Antibody variants against the KH-like domain of the GTPase Der

A proline sits in a target loop, its ring locked onto the backbone, beside strands bearing aromatic and basic side chains. The target is a Bacteroidota protein containing the C-terminal KH-like domain of the GTPase Der, and the binder is an antibody Fv. All structures and effects on binding here are a prediction model's estimates, not measurements.

Target sequence: MKAVTGEVPTSELNTVILKAIESYHPPVVRGHPVKIKFVTQLPTATPSFAFFCNFPDDIKTPYRNYLENQLRSKFPLSGVPVRIYFRQK

Starting design: VH: EVQLVESGGGLVQPGGSLRLSCVASGLTNGVPHDSWVRQAPGKGLEWVSAIIEKYGRIYYSDSVKGRFTISRDSSMNTLYLQMDSLRVEDTAVYFCARAEFEESEPEDLDKLPVRYWGQGTLVTVSS VL: QSVVTQPPSVSAAPGQKVTISCSGGSFNFKFTDFSWYQQLPGTAPKLLIYDNNKRPSGIPDRFSGSKSGTSATLDITGLQTGDEADYYCGTFDLDLHVIVFGGGTKLTVL

Backbone model:
């Protein structure tokens, strides 16, 4: 029986996301820089990605959409819903 | 509380096959992450394979990829490990292991401890 | 598998304290919690510590855990001869999506 494959390797994810952040940094909100430190894909049915950052509540919808668009542009996620979560770590 | 009971171990020659079973009883709390973890004589714990059946996710260690197949029969509440092309280095006690997490709290994936262990079943691969 | 390193053995007299270390080899372990497992001779492992520092019901408070960065520590105070066992740390590997274990530490109570 074949294993389900469709997970993006964590190293590749981080390379893509680091470049995306270098191209367009999260906006400063409430006077503090927002830093995204790490990303991984969660093992859920819907492609889901957890971003580990210092101020998750300060990452607003336009930037969430930017990150989603970056993921969709680099990985085979066409035609499926994608979930994005921000975790404080 | 969940209880796990393994069976199906035994003595087999290299190149042979065995099928291990793990019957679970008790109430599941959350989404199960079920695993086979093995322990060679005098050695430590090594994960072998895992399944999150609700999401259709299956994982194998590199040492068993292509030779072992994990599966689950939800109607029998039973986890299986089909072991083919067995090698001497596969000799170990095989434990059934379960972790559980809440679907609505994906941050719990960084907290996925093995809460339940079976007693283990011995697989000996020897000519 | 990812390397998680433990000392192979530790020992102390009854009533004393031991500390068992667990060093992670992967950066992603900074973002996961550690658990500890006790394996008494001839038995299956048992969950001893979860979420870095929490005890399941029935585990006495002389067992405690902590985490710093990618490393974790198990402290056992008031050692008893019944504590003689192998101790494993474990953490979820965010790349592999499975628990990975340290090599184990044999505790001898002298």
């Amino acid at each position: 029986m074949k294993a389900v494959t469709g997970e993006v390797p964590t190293s590749e994810l981080n390379t893509v996301i680091l470049k995306a952040i270098e191209s367009y940094h999260p906006p400063v909100v409430r006077g503090h820089p927002v830093k995204i430190k790490f990303v991984t894909q969660l093992p859920t049915a819907t492609p889901s990605f957890a971003f580990f950052c210092n101020f998750p509540d300060d990452i607003k919808t336009p930037y969430r959409n930017y990150l989603e668009n970056q993921l969709r542009s680099k990985f085979p996620l066409s035609g499926v819903p994608v979930r994005i979560y921000f975790r404080q770590k | 509380e969940v209880q796990l009971v393994e069976s199906g171990g035994g003595l087999v020659q290299p190149g042979g096959s065995l099928r291990l079973s793990c019957v679970a009883s008790g109430l599941t709390n959350g989404v199960p992450h079920d695993s086979w973890v093995r322990q060679a004589p005098g050695k430590g714990l090594e994960w072998v394979s895992a399944i999150i059946e609700k999401y259709g996710r299956i994982y194998y260690s590199d040492s068993v990829k292509g030779r072992f197949t994990i599966s689950r029969d939800s109607s029998m509440n039973t986890l299986y490990l089909q072991m083919d092309s067995l090698r001497v280095e596969d000799t170990a006690v095989y434990f059934c292991a379960r972790a559980e997490f809440e679907e609505s709290e994906p941050e719990d994936l960084d907290k996925l401890p093995v809460r339940y262990w079976g007693q283990g079943t011995l697989v000996t691969v020897s000519s | 598998q990812s390397v998680v390193t433990q000392p192979p053995s530790v020992s102390a007299a009854p009533g004393q304290k031991v500390t068992i270390s667990c060093s992670g080899g992967s950066f992603n372990f900074k973002f996961t919690d550690f658990s500890w497992y006790q394996q008494l001779p001839g038995t299956a492992p048992k969950l001893l510590i979860y979420d870095n520092n929490k005890r399941p019901s029935g585990i006495p408070d002389r067992f405690s855990g902590s985490k710093s960065g990618t490393s974790a520590t198990l402290d056992i105070t008031g050692l008893q001869t019944g504590d003689e066992a192998d101790y494993y740390c474990g953490t979820f590997d965010l790349d592999l999506h499975v628990i990975v274990f340290g090599g184990g530490t044999k505790l001898t109570v002298l």

Binder residues are marked HC (heavy chain) or LC (light chain), and unmarked residues are the target's. Numbering runs sequentially along each chain rather than by an antibody scheme. Each variant is built on and compared with the current lead, initially the starting design, which has no reliably predicted position on the target.

1. Had HC R57Q/D110F and LC D95G been made, would the binder hold the target more firmly? No, less firmly, by prediction. The changes remove charges from CDR-H2, CDR-H3 and CDR-L3, but neither design docks convincingly, so contacts cannot explain the decline. The starting design stays.

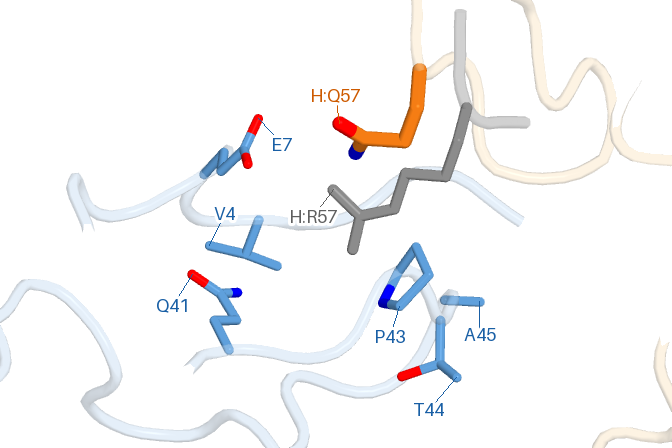
HC R57Q is shown with the old side chain in gray, the new one in orange, and target residues including Glu7, Pro43 and Thr44 in blue. Each close-up shows one of several predicted models, with close polar atoms joined by dashes; the text counts only contacts that most of the models share.

2. What happens to binding in the variant with HC Y55F/R57M and LC H97Y? It likely goes down. CDR-H2 gives up a hydroxyl and a positive charge, while CDR-L3 gains a larger ring. With the binder's placement still uncertain, the cause is unknown, and nothing is kept.

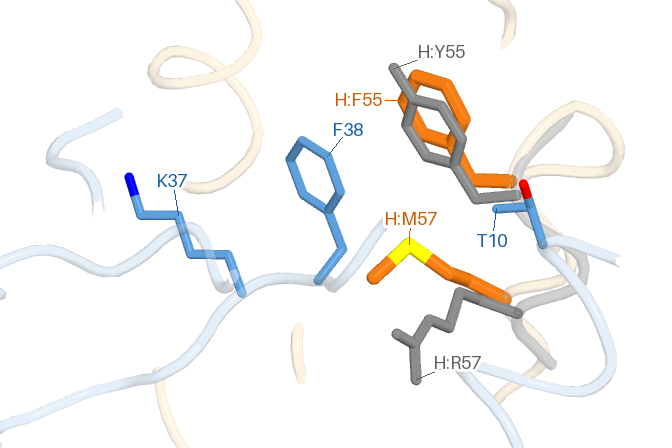
HC Y55F/R57M is shown with target Thr10, Lys37 and Phe38, the old binder laid onto the new pose.

3. Do HC R57P/Y59P and LC N28L make a better binder, a worse one or an equivalent? A worse one, the prediction says. Prolines restrict the backbone and might distort CDR-H2, but there is no dependable complex to check this against, and the CDR-L1 change may also matter. The variant is dropped.

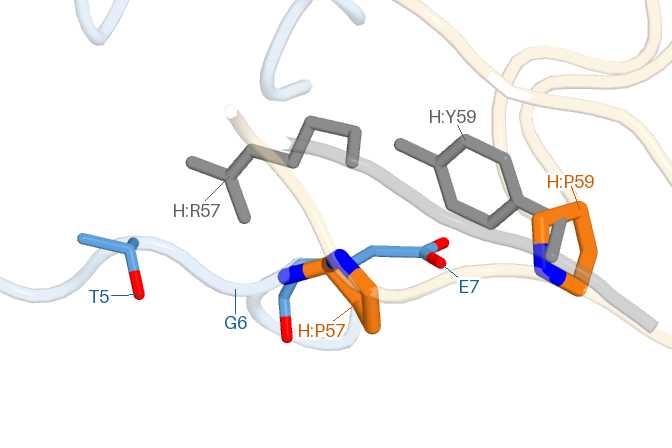
HC R57P/Y59P is shown with target Thr5, Gly6 and Glu7, the old binder laid onto the new pose.

4. If we swap in HC I52V, does the binder hold on any differently? Yes, it is predicted to lose some hold. Valine shortens this CDR-H2 side chain by one carbon. Neither design settles clearly enough to show why that matters, and the isoleucine stays.

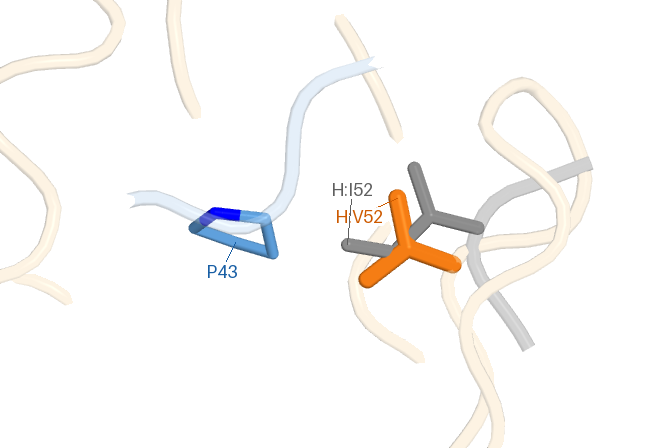
HC I52V is shown with target Pro43.

5. What happens to affinity when HC E107D and LC L94K are introduced? Predicted affinity falls. An acidic side chain in CDR-H3 shortens, and a hydrophobic one in CDR-L3 becomes charged. No trustworthy contacts account for the result, and the starting design remains the current lead.

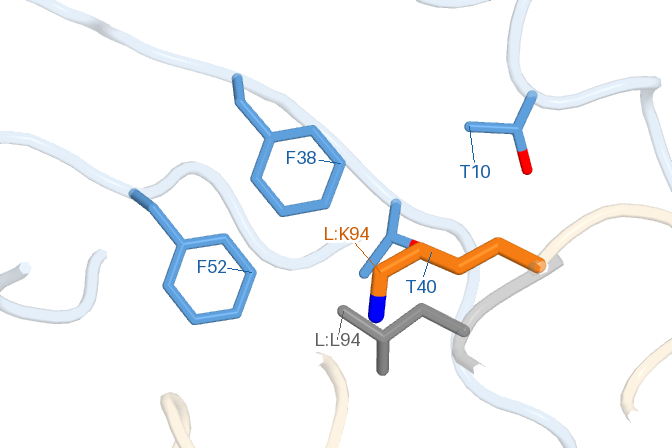
LC L94K is shown with target Thr10, Phe38, Thr40 and Phe52.

6. Had HC Y55W been made, would the binder hold the target more firmly? Yes, far more firmly, by prediction. The tyrosine design has no settled placement, whereas the new CDR-H2 tryptophan lies against Pro43, Thr44 and Ala45. Aromatic faces pair well with proline rings, and the broad indole probably covers enough of this loop to anchor the binder. This variant becomes the current lead.

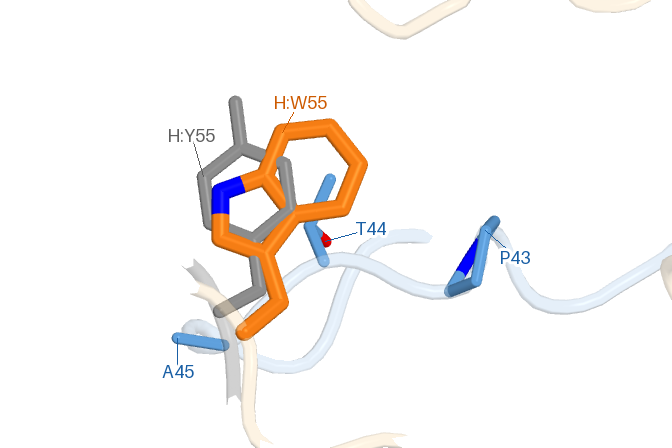
HC Y55W is shown with target Pro43, Thr44 and Ala45.

7. What happens to binding in the HC F101L/L109E variant? It likely goes down sharply. In the current lead's CDR-H3, HC Leu109 rests on Leu42 and Pro43, while HC Phe101 makes no consistent target contact. The variant no longer docks reliably. A charge against that nonpolar patch is a plausible cause, though losing the phenylalanine may also unsettle the binder's loop. Neither change is kept.

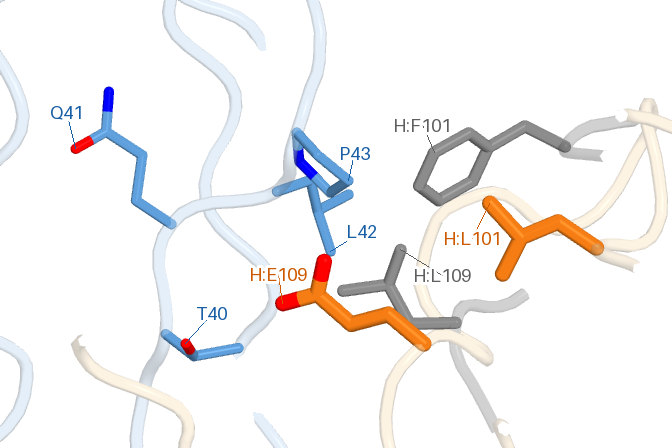
HC F101L/L109E is shown with target Thr40, Gln41, Leu42 and Pro43.

8. Is HC W55G/G56M/I58V a better binder, a worse one or an equivalent? A far worse one, as modelled, with no clear placement. These CDR-H2 changes strip the indole from Pro43, Thr44 and Ala45, shorten HC Ile58 where it meets Met1, and add bulk at HC Gly56, which has no regular target partner. The lost tryptophan is the natural suspect given variant 6, although it is not isolated here. The current lead stands.

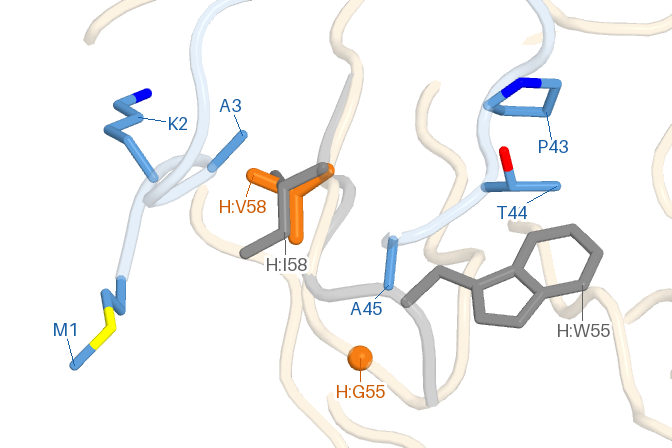
HC W55G/I58V is shown with target Met1, Pro43, Thr44 and Ala45, the variant laid onto the earlier pose.

9. If we swap in HC R57F/D108Y and LC D95T, does the binder hold on any differently? Yes, its predicted hold weakens. HC Arg57 forms a salt bridge with Glu7 and hydrogen bonds to the backbone of Thr5, Pro43 and Thr44, whereas phenylalanine merely leans on Glu7, Pro43 and Thr44. HC Tyr108 replaces a salt bridge to Arg87 with packing, and LC Thr95 touches Thr10 without the aspartate's hydrogen bonds. LC His97 leaves Pro43 and bonds to Thr40. Lost polar contacts may explain the decline, and the variant is set aside.

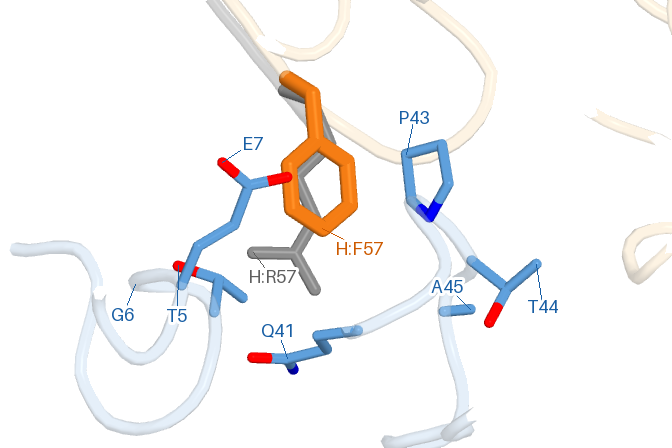
HC R57F is shown with target Thr5, Glu7, Pro43 and Thr44.

10. What happens to affinity when HC D108Y and LC D95S are introduced? Predicted affinity rises, and both changes enter the current lead. Again the CDR-H3 tyrosine lies against Arg87 in place of a salt bridge, and LC Ser95 touches Thr10 without hydrogen bonding. HC Pro106 gains Leu42, while HC Arg57 loses its Thr5 bond and HC Leu109 leaves Pro43. The aspartates thus seem dispensable, which points to HC R57F as the trouble in variant 9, although threonine versus serine at LC 95 could also contribute.

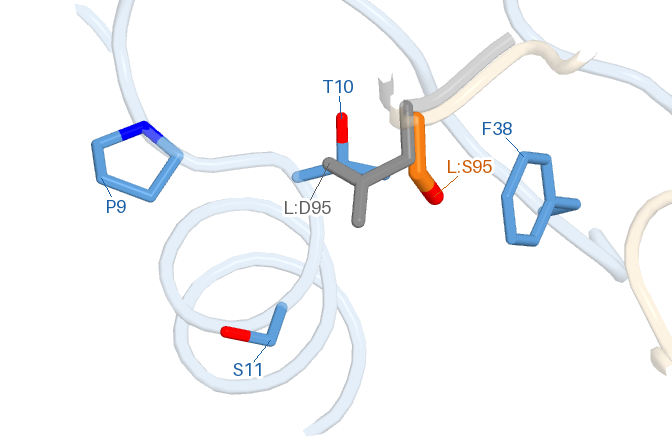
LC D95S is shown with target Pro9, Thr10, Ser11 and Phe38.

11. Had HC W55L/Y59N and LC N28Y been made, would the binder hold the target more firmly? No, its expected hold is far weaker. In the current lead, HC Trp55 covers the Pro43 loop, HC Tyr59 touches and hydrogen bonds to Glu7, and LC Asn28 meets Phe38. The variant cannot be placed with confidence and is discarded. Smaller CDR-H2 side chains may fall short of their partners, or the CDR-L1 tyrosine may crowd Phe38.

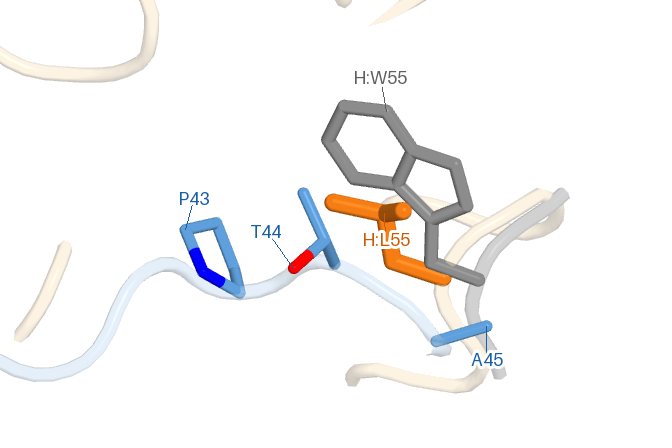
HC W55L is shown with target Pro43, Thr44 and Ala45, the variant laid onto the earlier pose.

12. What happens to binding in the LC F27P/L94V/S95N variant? It likely drops steeply. Proline at LC 27 in CDR-L1 loses the contact with Phe38. LC Leu94 nestles against Phe38, Thr40 and Phe52, its backbone hydrogen bonding to Thr40, whereas valine reaches only Thr10 and Phe38. LC His97 also loses its bonds to Glu7 and the Gln41 backbone. A new bond from LC Asn95 to Thr10 and packing of HC Pro106 against Tyr85 apparently cannot offset the thinner coverage of the strands. Nothing is carried forward.

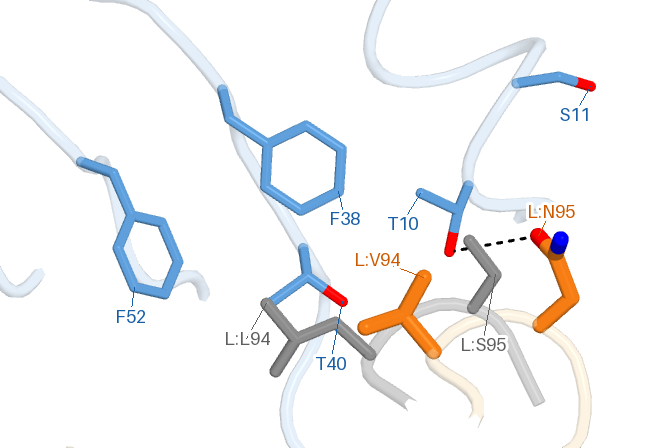
LC L94V/S95N is shown with target Thr10, Phe38, Thr40 and Phe52.

13. Is LC L94F a better binder, a worse one or an equivalent? A worse one, as computed. The ring still touches Phe38, Thr40 and Phe52, but the residue's backbone bond moves from Thr40 to Thr10. LC His97 loses its bond to the Gln41 backbone, LC Ser95 leaves Thr10, and HC Pro106 leaves Leu42. The bulkier side chain seems to nudge CDR-L3 out of position, and leucine stays.

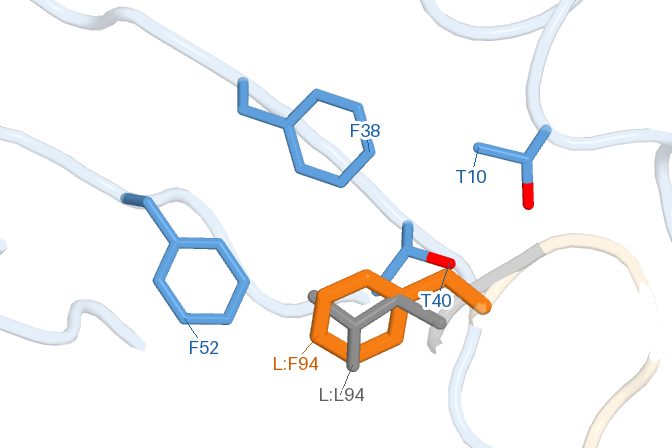
LC L94F is shown with target Thr10, Phe38, Thr40 and Phe52.

14. If we swap in HC F101Y, does the binder hold on any differently? Yes, the modelled grip loosens. In the current lead this CDR-H3 phenylalanine touches Pro43, and tyrosine does too, but LC His97 loses its hydrogen bonds to Glu7 and the Gln41 backbone. The added hydroxyl may disturb CDR-L3, though the contacts do not show how. Phenylalanine is retained.

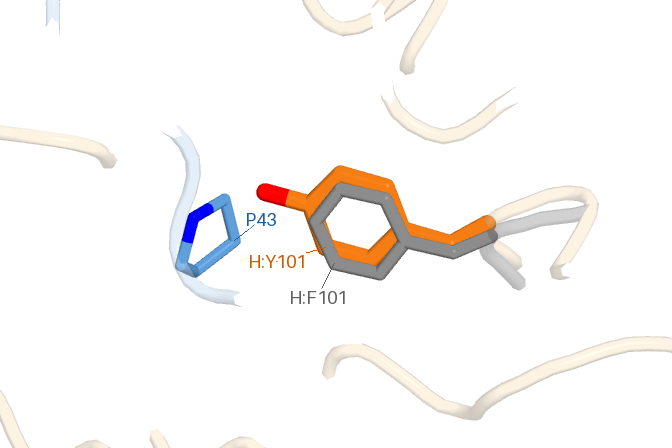
HC F101Y is shown with target Pro43.

15. What happens to affinity when LC F31D is introduced? Predicted affinity falls a long way. LC Phe31 in CDR-L1 sits among Lys37, Phe38, Phe52 and Lys89, and with aspartate the binder has no dependable placement. The lysines might seem to invite an acid, but their hydrocarbon stems and the neighboring rings probably form a surface better suited to a large nonpolar group. The change is rejected.

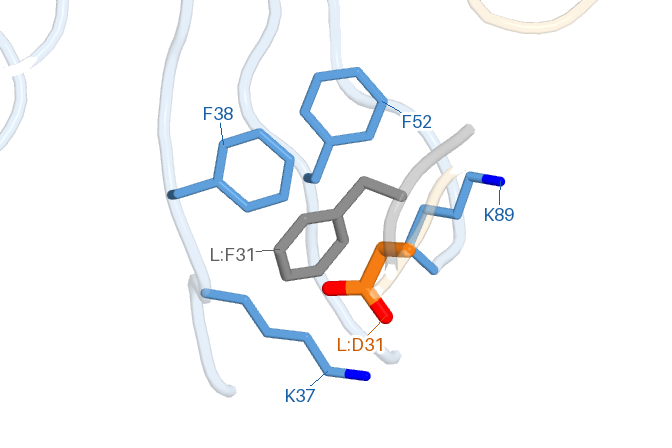
LC F31D is shown with target Lys37, Phe38, Phe52 and Lys89.

16. Had HC G30R/Y108M and LC S95P been made, would the binder hold the target more firmly? Yes, more firmly, by prediction, and this becomes the current lead. HC 30 in CDR-H1 has no lasting target contact before or after, HC Met108 only grazes Arg87 where tyrosine rested on it, and LC Pro95 keeps the Thr10 contact. Elsewhere HC Pro106 gains Tyr85, HC Asp110 gains Phe52, and HC Leu109 shifts from Leu42 to Pro43, while HC Tyr59 stops packing against Glu7 and HC Phe101 leaves Pro43. Proline may stiffen CDR-L3 in a useful shape, but no single change can be credited.

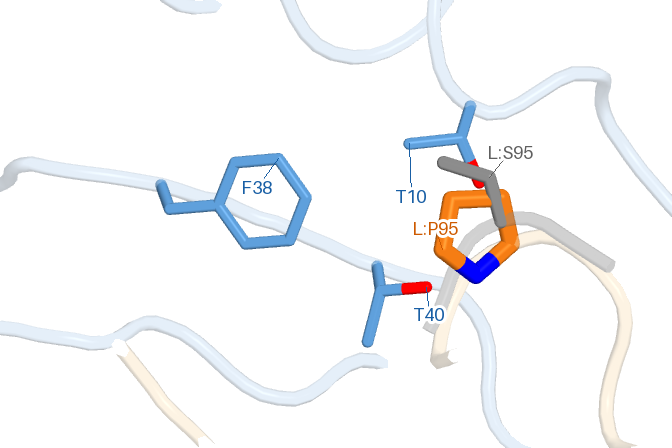
LC S95P is shown with target Thr10, Phe38 and Thr40.

17. What happens to binding in the LC L94Y variant? It likely goes down greatly. Tyrosine still meets Thr40 and Phe52 but gives up leucine's Phe38 contact and backbone bond to Thr40. LC His97 again loses its Gln41 bond, HC Pro106 parts from Leu42, and HC Asp110 from Phe52. As with phenylalanine, a rigid ring appears to fit poorly here, and the hydroxyl may add to the strain. Leucine stays.

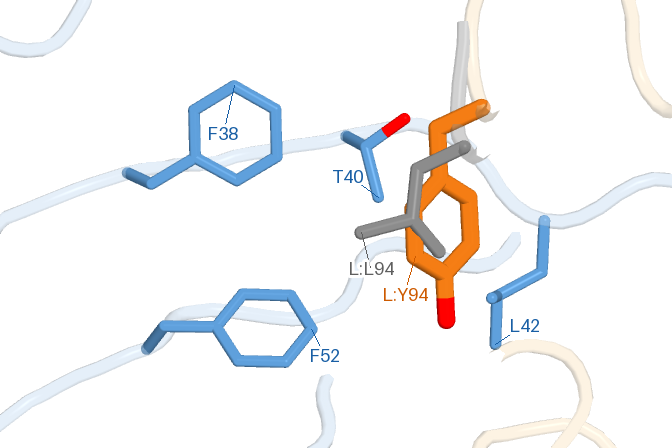
LC L94Y is shown with target Phe38, Thr40, Leu42 and Phe52.

18. Is HC M108K/D110L a better binder, a worse one or an equivalent? A much worse one, the prediction says. HC Leu110 keeps the Phe52 contact but cannot form the aspartate's salt bridge with Arg87, and HC Lys108 lacks even methionine's light touch there. HC Lys111 comes to lie against Arg87, while HC Glu107 loses its backbone bond to it. HC Arg57 also loses its Glu7 salt bridge, and LC Leu94 leaves Phe52. A more positive CDR-H3 probably suits Arg87 poorly, and neither change is kept.

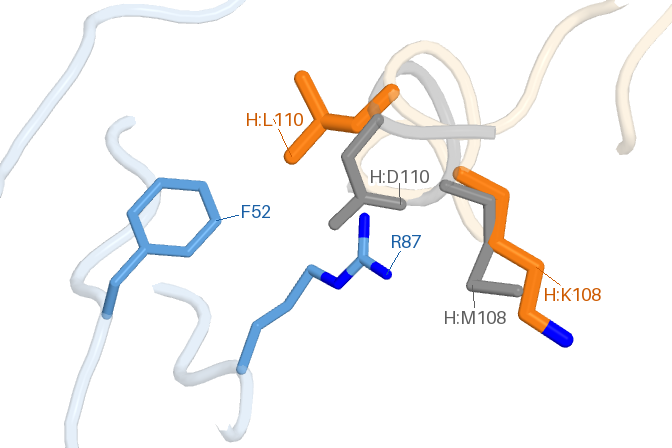
HC M108K/D110L is shown with target Phe52 and Arg87.

The best design overall is variant 16, which carries HC G30R/Y55W/D108M and LC D95P relative to the start. It is predicted to bind far better than the starting design, with a confidently modelled interface.

Final design: VH: EVQLVESGGGLVQPGGSLRLSCVASGLTNRVPHDSWVRQAPGKGLEWVSAIIEKWGRIYYSDSVKGRFTISRDSSMNTLYLQMDSLRVEDTAVYFCARAEFEESEPEMLDKLPVRYWGQGTLVTVSS VL: QSVVTQPPSVSAAPGQKVTISCSGGSFNFKFTDFSWYQQLPGTAPKLLIYDNNKRPSGIPDRFSGSKSGTSATLDITGLQTGDEADYYCGTFDLPLHVIVFGGGTKLTVL

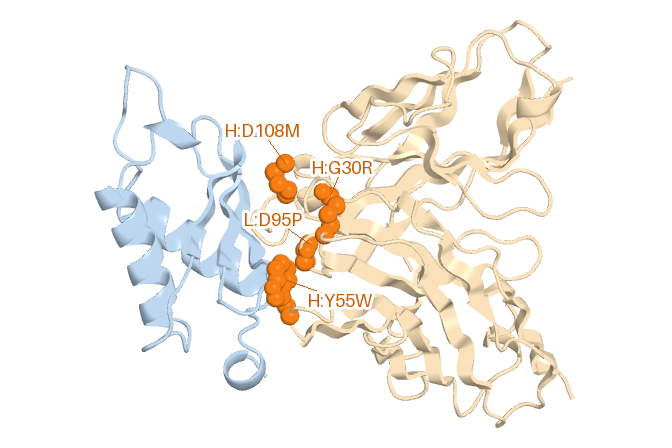
The final complex is shown with the target in pale blue, the binder in pale orange, and side chains that differ from the start as orange spheres.

The predictions favor a binder that covers both the Pro43 loop and the strand surface around Phe38 and Phe52. Single changes give the clearest support for a broad tryptophan at HC 55, a nonpolar ring at LC 31, and leucine rather than an aromatic at LC 94. They also favor isoleucine over valine at HC 52, beside Pro43, and phenylalanine over tyrosine at HC 101.

Less certainly, combined changes and modelled contacts favor HC Arg57 and HC Tyr59 as polar partners for Glu7, a nonpolar HC Leu109 by Pro43, an acidic HC Asp110 opposite Arg87, LC Phe27 on Phe38, and LC His97 bonded to the Gln41 backbone. HC 108 and LC 95 accept more than one uncharged replacement for aspartate. The predictions argue against shrinking the tryptophan, putting acids in place of the hydrophobic contacts, resizing LC Leu94, or giving up the salt bridges of HC Arg57 and HC Asp110.